# Side-chain changes in a minibinder against RimP

A leucine at the start of a helix is the landmark of this site on ribosome maturation factor RimP from Erysipelothrix. Nearby lie a strand edge, a loop bearing a tyrosine, and many acidic side chains.

Target sequence: MEKYLEKIKPTAEALGLDIIDAELISNELLELSIARKDFKPVDLEICAKAGEAFGEALDYEIGLDVGSAGAERVILEEDYDNVVDQYVLIKFKNPIQGADYVEGTVISVDENEVVVSYRQKTALKKIAIERLNIKMLRLAVKV

Starting 65-residue minibinder: SNYLEEHYGRIRMTADGNYSEEELEKAQERLVKIYQKKRAKKGLPPERAEARYERDGDRVTLSIQ

This is the structural model for those sequences.
Amino acid sequence: MEKYLEKIKPTAEALGLDIIDAELISNELLELSIARKDFKPVDLEICAKAGEAFGEALDYEIGLDVGSAGAERVILEEDYDNVVDQYVLIKFKNPIQGADYVEGTVISVDENEVVVSYRQKTALKKIAIERLNIKMLRLAVKV
Amino acid sequence: SNYLEEHYGRIRMTADGNYSEEELEKAQERLVKIYQKKRAKKGLPPERAEARYERDGDRVTLSIQ
Repeated sequence: MEKYLEKIKPTAEALGLDIIDAELISNELLELSIARKDFKPVDLEICAKAGEAFGEALDYEIGLDVGSAGAERVILEEDYDNVVDQYVLIKFKNPIQGADYVEGTVISVDENEVVVSYRQKTALKKIAIERLNIKMLRLAVKV
Repeated sequence: SNYLEEHYGRIRMTADGNYSEEELEKAQERLVKIYQKKRAKKGLPPERAEARYERDGDRVTLSIQ
């Protein structure tokens, strides 16, 4: 496993990708879950680029299954800075103005807070959520 | 079962989003080209190969058979 990851990590960096999970099946297939470092969706274009580039880096020694880690995956605190402009759902540890969560677009992140813009009826509103009050932050699909 | 035995050298991909049939056809062609590049690098002749896709909600998976 590690020998394959060492070979593909530079390629993933060059493509602006993180390898979220990796599994080697029967020493014949490397299954990779990927995400973009900018947290935009993993579309067909980037998935195909990754599959080709990882294959080249491994000299095609092994089968590859390259897939998105998910459009609604949980974002770890170390990555909060990277989801500016992304649509998210944030659950609170302690309610804010009677709400347990917010769903909207991240407009800023600093050392202490994440600020989300959300729509309430016809108004755009902002809410500041302390990092310490974030129970869970995940990507969300805007309907 | 034979699917698993033949997955060496295979490229499978799973992407987010919804795509038109035309976009998926182009992706199938691209995947076949990648597969043939793999074979050429190994010194193997081109092999008849087909890519198929499967939709599941807002995701699509493409693979070589």

All structures and outcomes here were computed, with predicted complexes assessed at their interface, and none was measured.

In the starting model, the binder's first strand paired with RimP's Leu64, Val66 and Ser68. Binder Ala15, Tyr19 and Ala27 surrounded the target's Leu44, and the binder's second helix ran on toward the target's Tyr60. Each candidate was made from the current lead, the best design up to that point, and compared with it.

## Around the target's Leu44

With A15D, the complex was predicted to be far more loosely bound. Binder Ala15 had rested against RimP's Asp43 and Leu44, whereas the mutant could not be placed reliably. A carboxylate between an acid and a leucine would plausibly suffer both repulsion and loss of hydration.

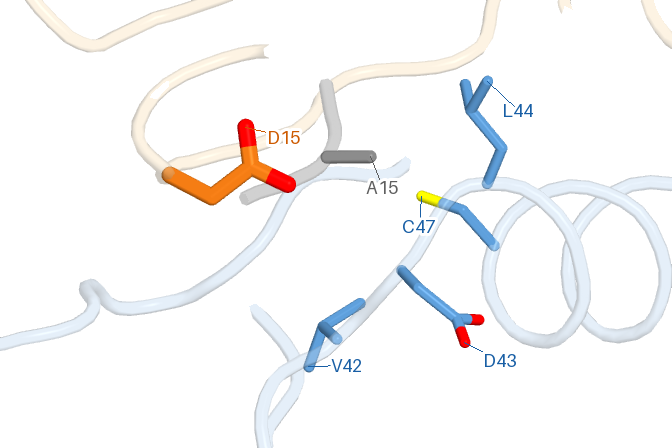
A15D, laid onto the earlier pose, near RimP's Val42, Asp43, Leu44 and Cys47, with the old side chain gray, the new one orange and target residues blue. Throughout, dashed lines are the polar contacts of just the one model drawn; the text counts only contacts that most of the models share.

Y19S was modeled next, and it appeared to impair binding severely. Binder Tyr19 had lain against the target's Leu44 and hydrogen-bonded to its backbone. The serine version had no dependable pose, perhaps because so short a side chain can do neither job.

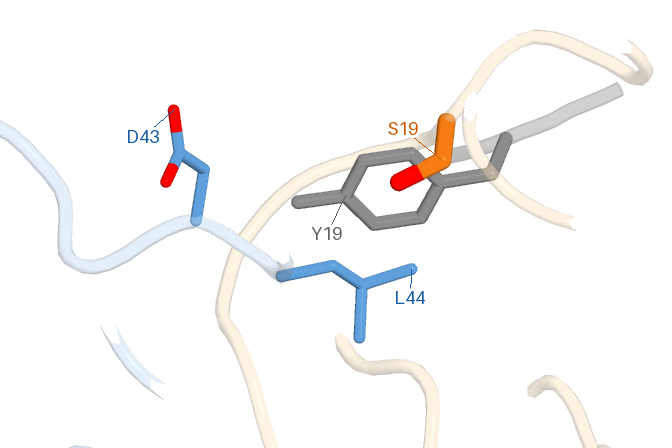
Y19S beside the target's Asp43 and Leu44.

## The flanks and the strand edge

H7F+R59W made the binder stick less tightly in the prediction. Binder Phe7 touched RimP's Glu28 and Leu29 but lacked the histidine's hydrogen bond to Glu28. Binder Trp59 leaned on the target's Gly70, giving up the arginine's bond to the Ser68 backbone. Either trade of a polar bond for bulk could have been responsible.

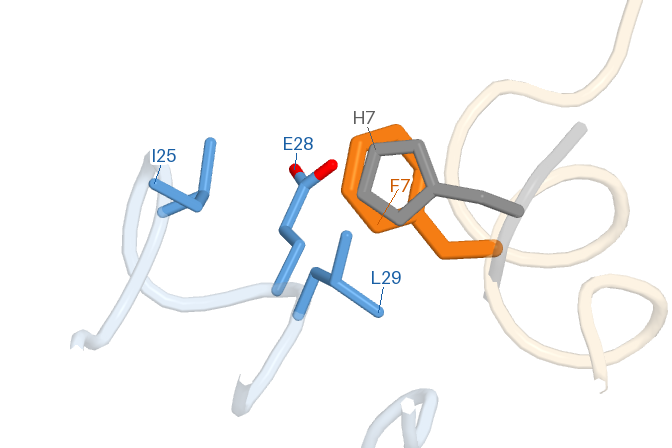
H7F near the target's Ile25, Glu28 and Leu29.

R30G+K42R weakened the modeled interaction. Glycine removed binder Arg30's salt bridge to RimP's Glu45 and its contact with Ala48, and may also have loosened the binder's helix. Binder Arg42 only grazed the target's Tyr60 and Glu61, where lysine had lain against Tyr60 and bonded to the Asp59 backbone. The two effects could not be separated.

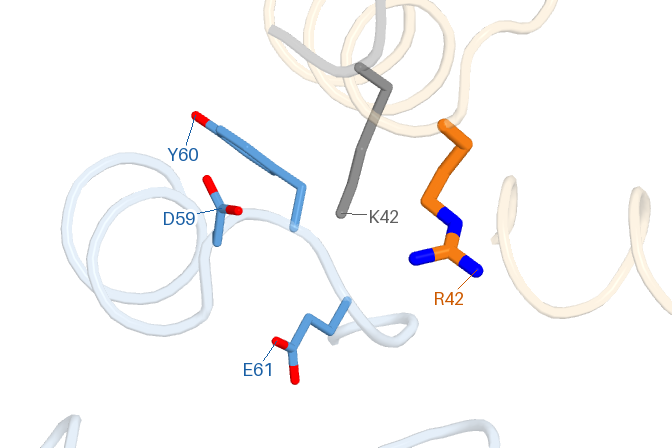
K42R by the target's Asp59, Tyr60 and Glu61.

For Y19K+I34R, the computed verdict was weaker binding than the current lead. Binder Lys19 hardly reached the target's Leu44, and Arg34 only brushed Ala48 and Glu52 on RimP, where isoleucine had sat against Glu52. The pose shifted, and binder Tyr8, Ala27 and Arg30 lost packing contacts. Added positive charge did not seem to make up for lost fit, even on this acidic surface.

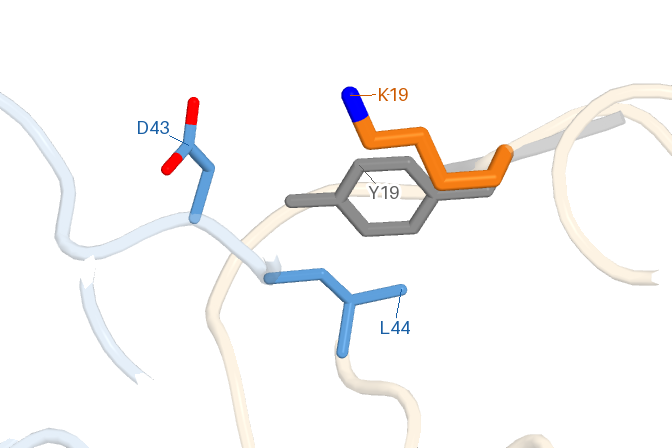
Y19K next to the target's Asp43 and Leu44.

Predicted binding strength for R12Q was about level with the current lead. Glutamine lost binder Arg12's salt bridge to RimP's Asp65 and its backbone bond to Leu64, but still lay against Asp65 and paired with Val66. The salt bridge seemed dispensable, and the starting design remained the lead.

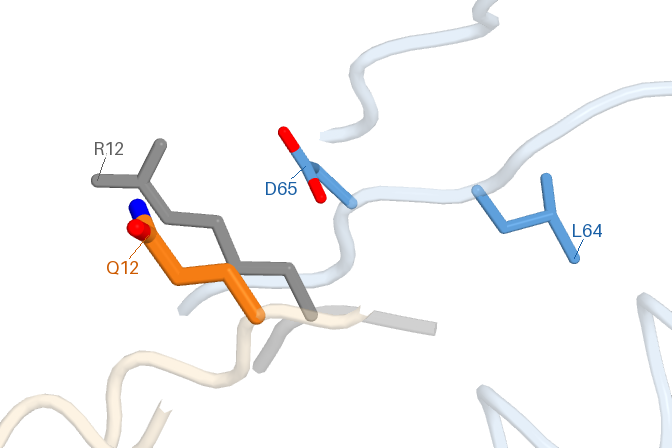
R12Q over the target's Leu64 and Asp65.

## The first strand and its loop against the target helix

With M13L, the modeled complex seemed more tightly bound. Like methionine, binder Leu13 contacted RimP's Cys47 and Ala48, and binder Ala15 now reached Cys47 too, although Lys41 and Lys42 in the binder's second helix lost contacts. The branched, less flexible leucine may have seated better on this nonpolar patch. This candidate became the current lead.

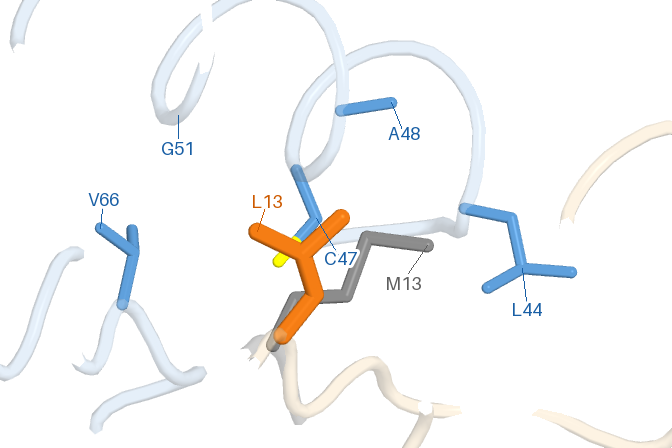
M13L among the target's Leu44, Cys47, Ala48, Gly51 and Val66.

A15F+D16P appeared to impair binding in the model. Binder Phe15 kept alanine's partners, RimP's Asp43, Leu44 and Cys47. Binder Asp16 had hydrogen-bonded to the target's Val42 and Ser68 and rested on Ala71, but proline only skimmed Val42 and Ser68. Lacking both a backbone NH and a polar side chain, proline was the likelier cause.

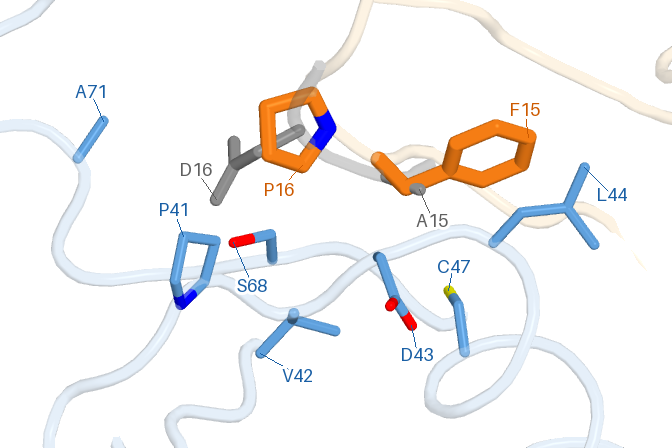
A15F+D16P near the target's Val42, Asp43, Leu44, Cys47, Ser68 and Ala71.

Y19F was predicted to make the binder hold less tightly. The ring still lay against RimP's Leu44 and also met Asp43, but the hydrogen bond to the Leu44 backbone was gone, as was binder Arg30's salt bridge to the target's Glu45. Since only the hydroxyl had been removed, that group appeared to matter in its own right.

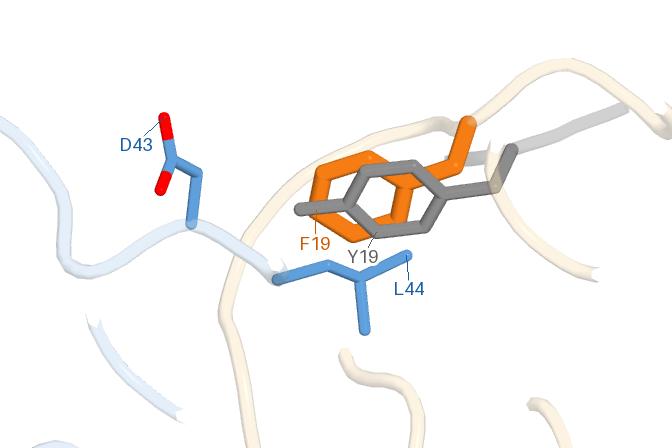
Y19F alongside the target's Asp43 and Leu44.

T14S+A15F strengthened the computed interaction. Binder Ser14 preserved threonine's backbone bonds to RimP's Val66 and Ser68, while Phe15 offered a larger nonpolar face to Asp43, Leu44 and Cys47 on the target. Binder Lys41 also regained a salt bridge to the target's Glu56. The ring may have filled space that alanine left open, but neither mutation was tested alone. Both were carried forward.

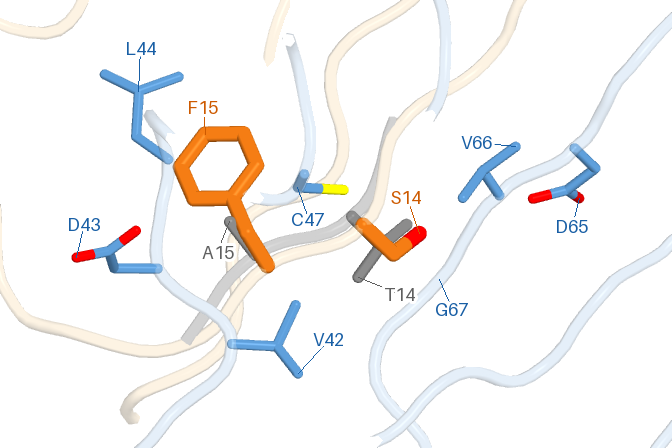
T14S+A15F with the target's Asp43, Leu44, Cys47, Val66 and neighboring residues.

For D16Y, the prediction was much weaker binding than the current lead. Binder Tyr16 kept the backbone bond to RimP's Val42 and lay against Ser68 and Ala71, but lost aspartate's hydrogen bonds to Ser68 and the Ala71 backbone. Binder Arg59 also let go of the target's Ser68. As with proline, the result suggested that this spot needs a compact hydrogen-bonding side chain.

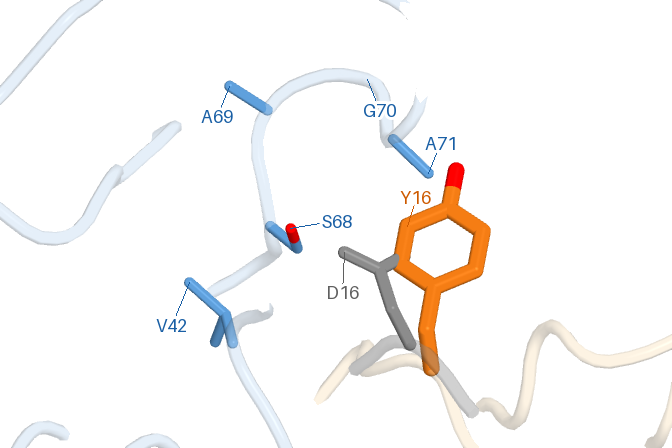
D16Y near the target's Val42, Ser68, Gly70 and Ala71.

## The Tyr60 loop and the adjoining strand

Predicted binding strength for K38R was higher than for the current lead. Binder Arg38 stayed against RimP's Tyr60 and added a hydrogen bond to the Ile62 backbone, probably helped by the reach of its guanidinium group. Binder Arg10, Ile11 and Lys42 gained contacts with the target's Leu29, Leu64 and Tyr60, respectively, while Lys41 and Lys42 lost salt bridges. The mutation was kept.

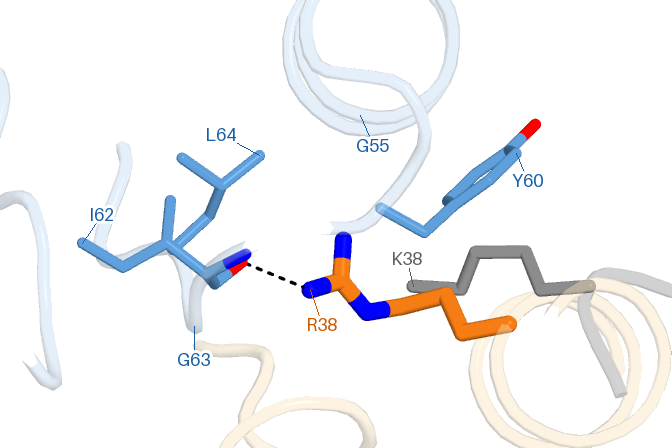
K38R among the target's Gly55, Tyr60, Ile62, Gly63 and Leu64.

With K37S, the complex seemed more loosely bound in the model. Binder Lys37 had only a glancing contact with RimP's Tyr60 in the lead, and serine made no lasting contact, so local changes explained little. Farther away, binder Arg10, Ile11 and Asp16 lost contacts, and the return of salt bridges from binder Lys41 and Lys42 did not compensate.

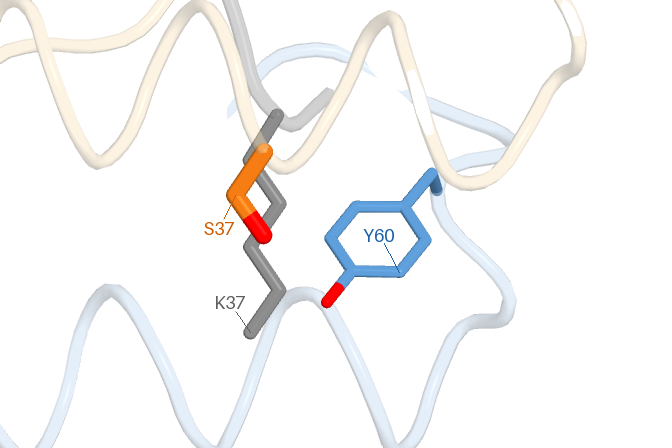
K37S near the target's Tyr60.

R10Y appeared to leave modeled binding essentially unaffected. Binder Tyr10 retained arginine's contact with RimP's Leu29 and its backbone bond to Leu64, and added side-chain contact with Leu64. The charge here seemed unimportant, and the current lead stayed as it was.

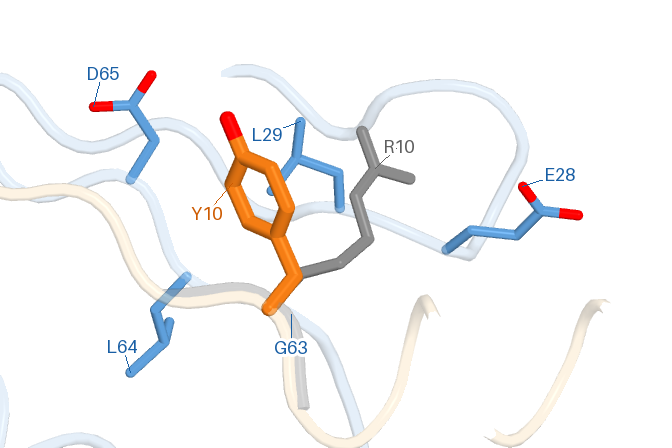
R10Y near the target's Glu28, Leu29, Gly63, Leu64 and Asp65.

## The Asp43 and Leu44 corner

Y19R+R59H made the binder stick far less tightly in the prediction. Binder Arg19 formed a salt bridge with RimP's Asp43 but gave up tyrosine's packing and hydrogen bond at Leu44. Binder His59 had no stable contact to replace arginine's bond to the target's Ser68 backbone. The blame could not be divided, though the result matched the other replacements of Tyr19.

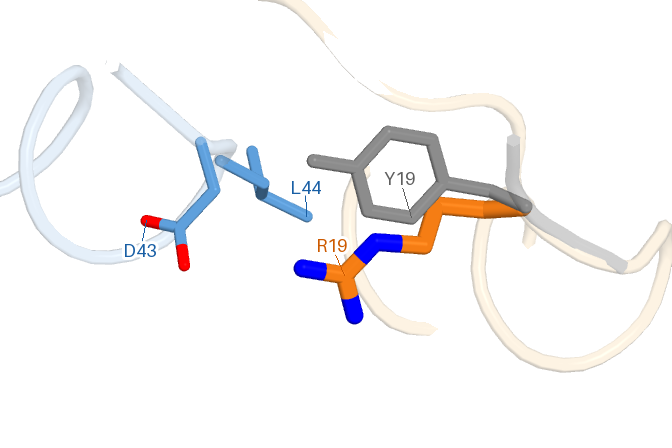
Y19R facing the target's Asp43 and Leu44.

R10V+F15H greatly weakened the modeled interaction. The pose shifted, and binder Val10 paired with RimP's Val66 instead of Leu64, suggesting a slipped strand register. Binder His15 left the patch that phenylalanine had covered and lay by the target's Ala71 and Val141. A more polar ring may have suited that patch poorly, but valine could also have driven the move.

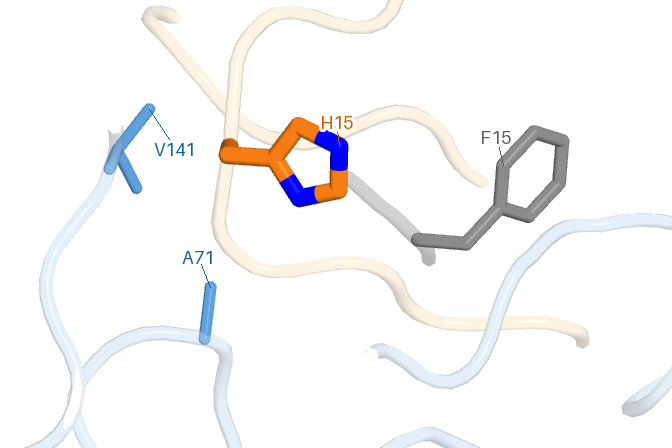
F15H, with the old binder laid onto the new pose, near the target's Ala71 and Val141.

For F15W+K42R, computed binding fell far below the current lead. Binder Trp15 still touched RimP's Asp43, Leu44 and Cys47, and Arg42 still touched the target's Tyr60. However, binder Asp16 lost its hydrogen bonds to the target's Val42 and Ser68. The larger indole may have pushed its neighbor out of place, although a contribution from K42R could not be excluded.

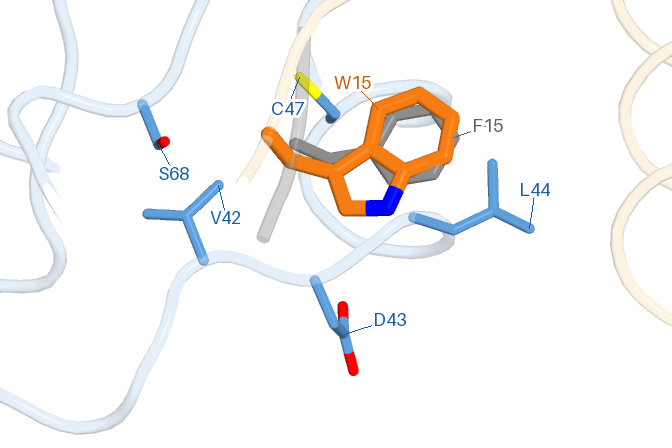
F15W near the target's Val42, Asp43, Leu44, Cys47 and Ser68.

## The complete interface

The best design overall carried M13L+T14S+A15F+K38R. It had a confidently modeled interface and was predicted to bind far better than the starting design.

Final sequence: SNYLEEHYGRIRLSFDGNYSEEELEKAQERLVKIYQKRRAKKGLPPERAEARYERDGDRVTLSIQ

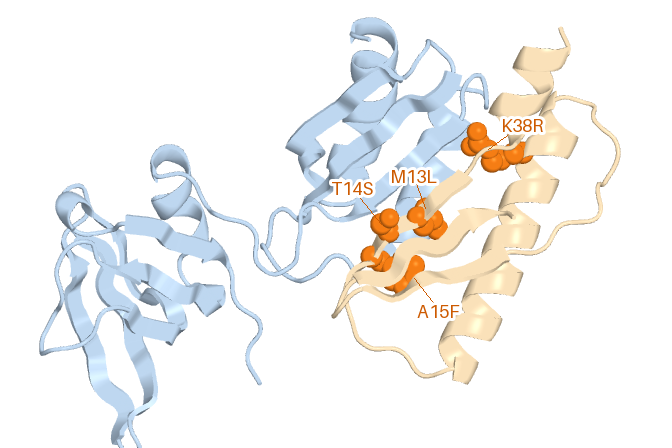
The whole final complex, with RimP pale blue, the binder pale orange and the side chains that differ from the start shown as orange spheres.

The predictions favored a binder strand paired with RimP's Leu64, Val66 and Ser68, with nonpolar side chains against the adjacent target helix. That meant leucine at binder position 13 for the target's Cys47 and Ala48, and phenylalanine at 15, alongside serine at 14, for the Leu44 patch. Aspartate at 15 was strongly disfavored, as were the pairs that put histidine or tryptophan there.

They also favored precise hydrogen bonds to the target backbone: binder Tyr19 to Leu44, Asp16 to Val42 and Ala71, and Arg38 to Ile62. Every replacement tried for Tyr19 or Asp16 fared worse. Binder Lys37 was better retained than shortened to serine, and the evidence for keeping His7, Arg30, Ile34, Lys42 and Arg59 came only from paired mutations. Binder positions 10 and 12 tolerated tyrosine and glutamine, respectively. Despite the site's many acids, the models argued against giving up close packing or backbone hydrogen bonds for extra salt bridges.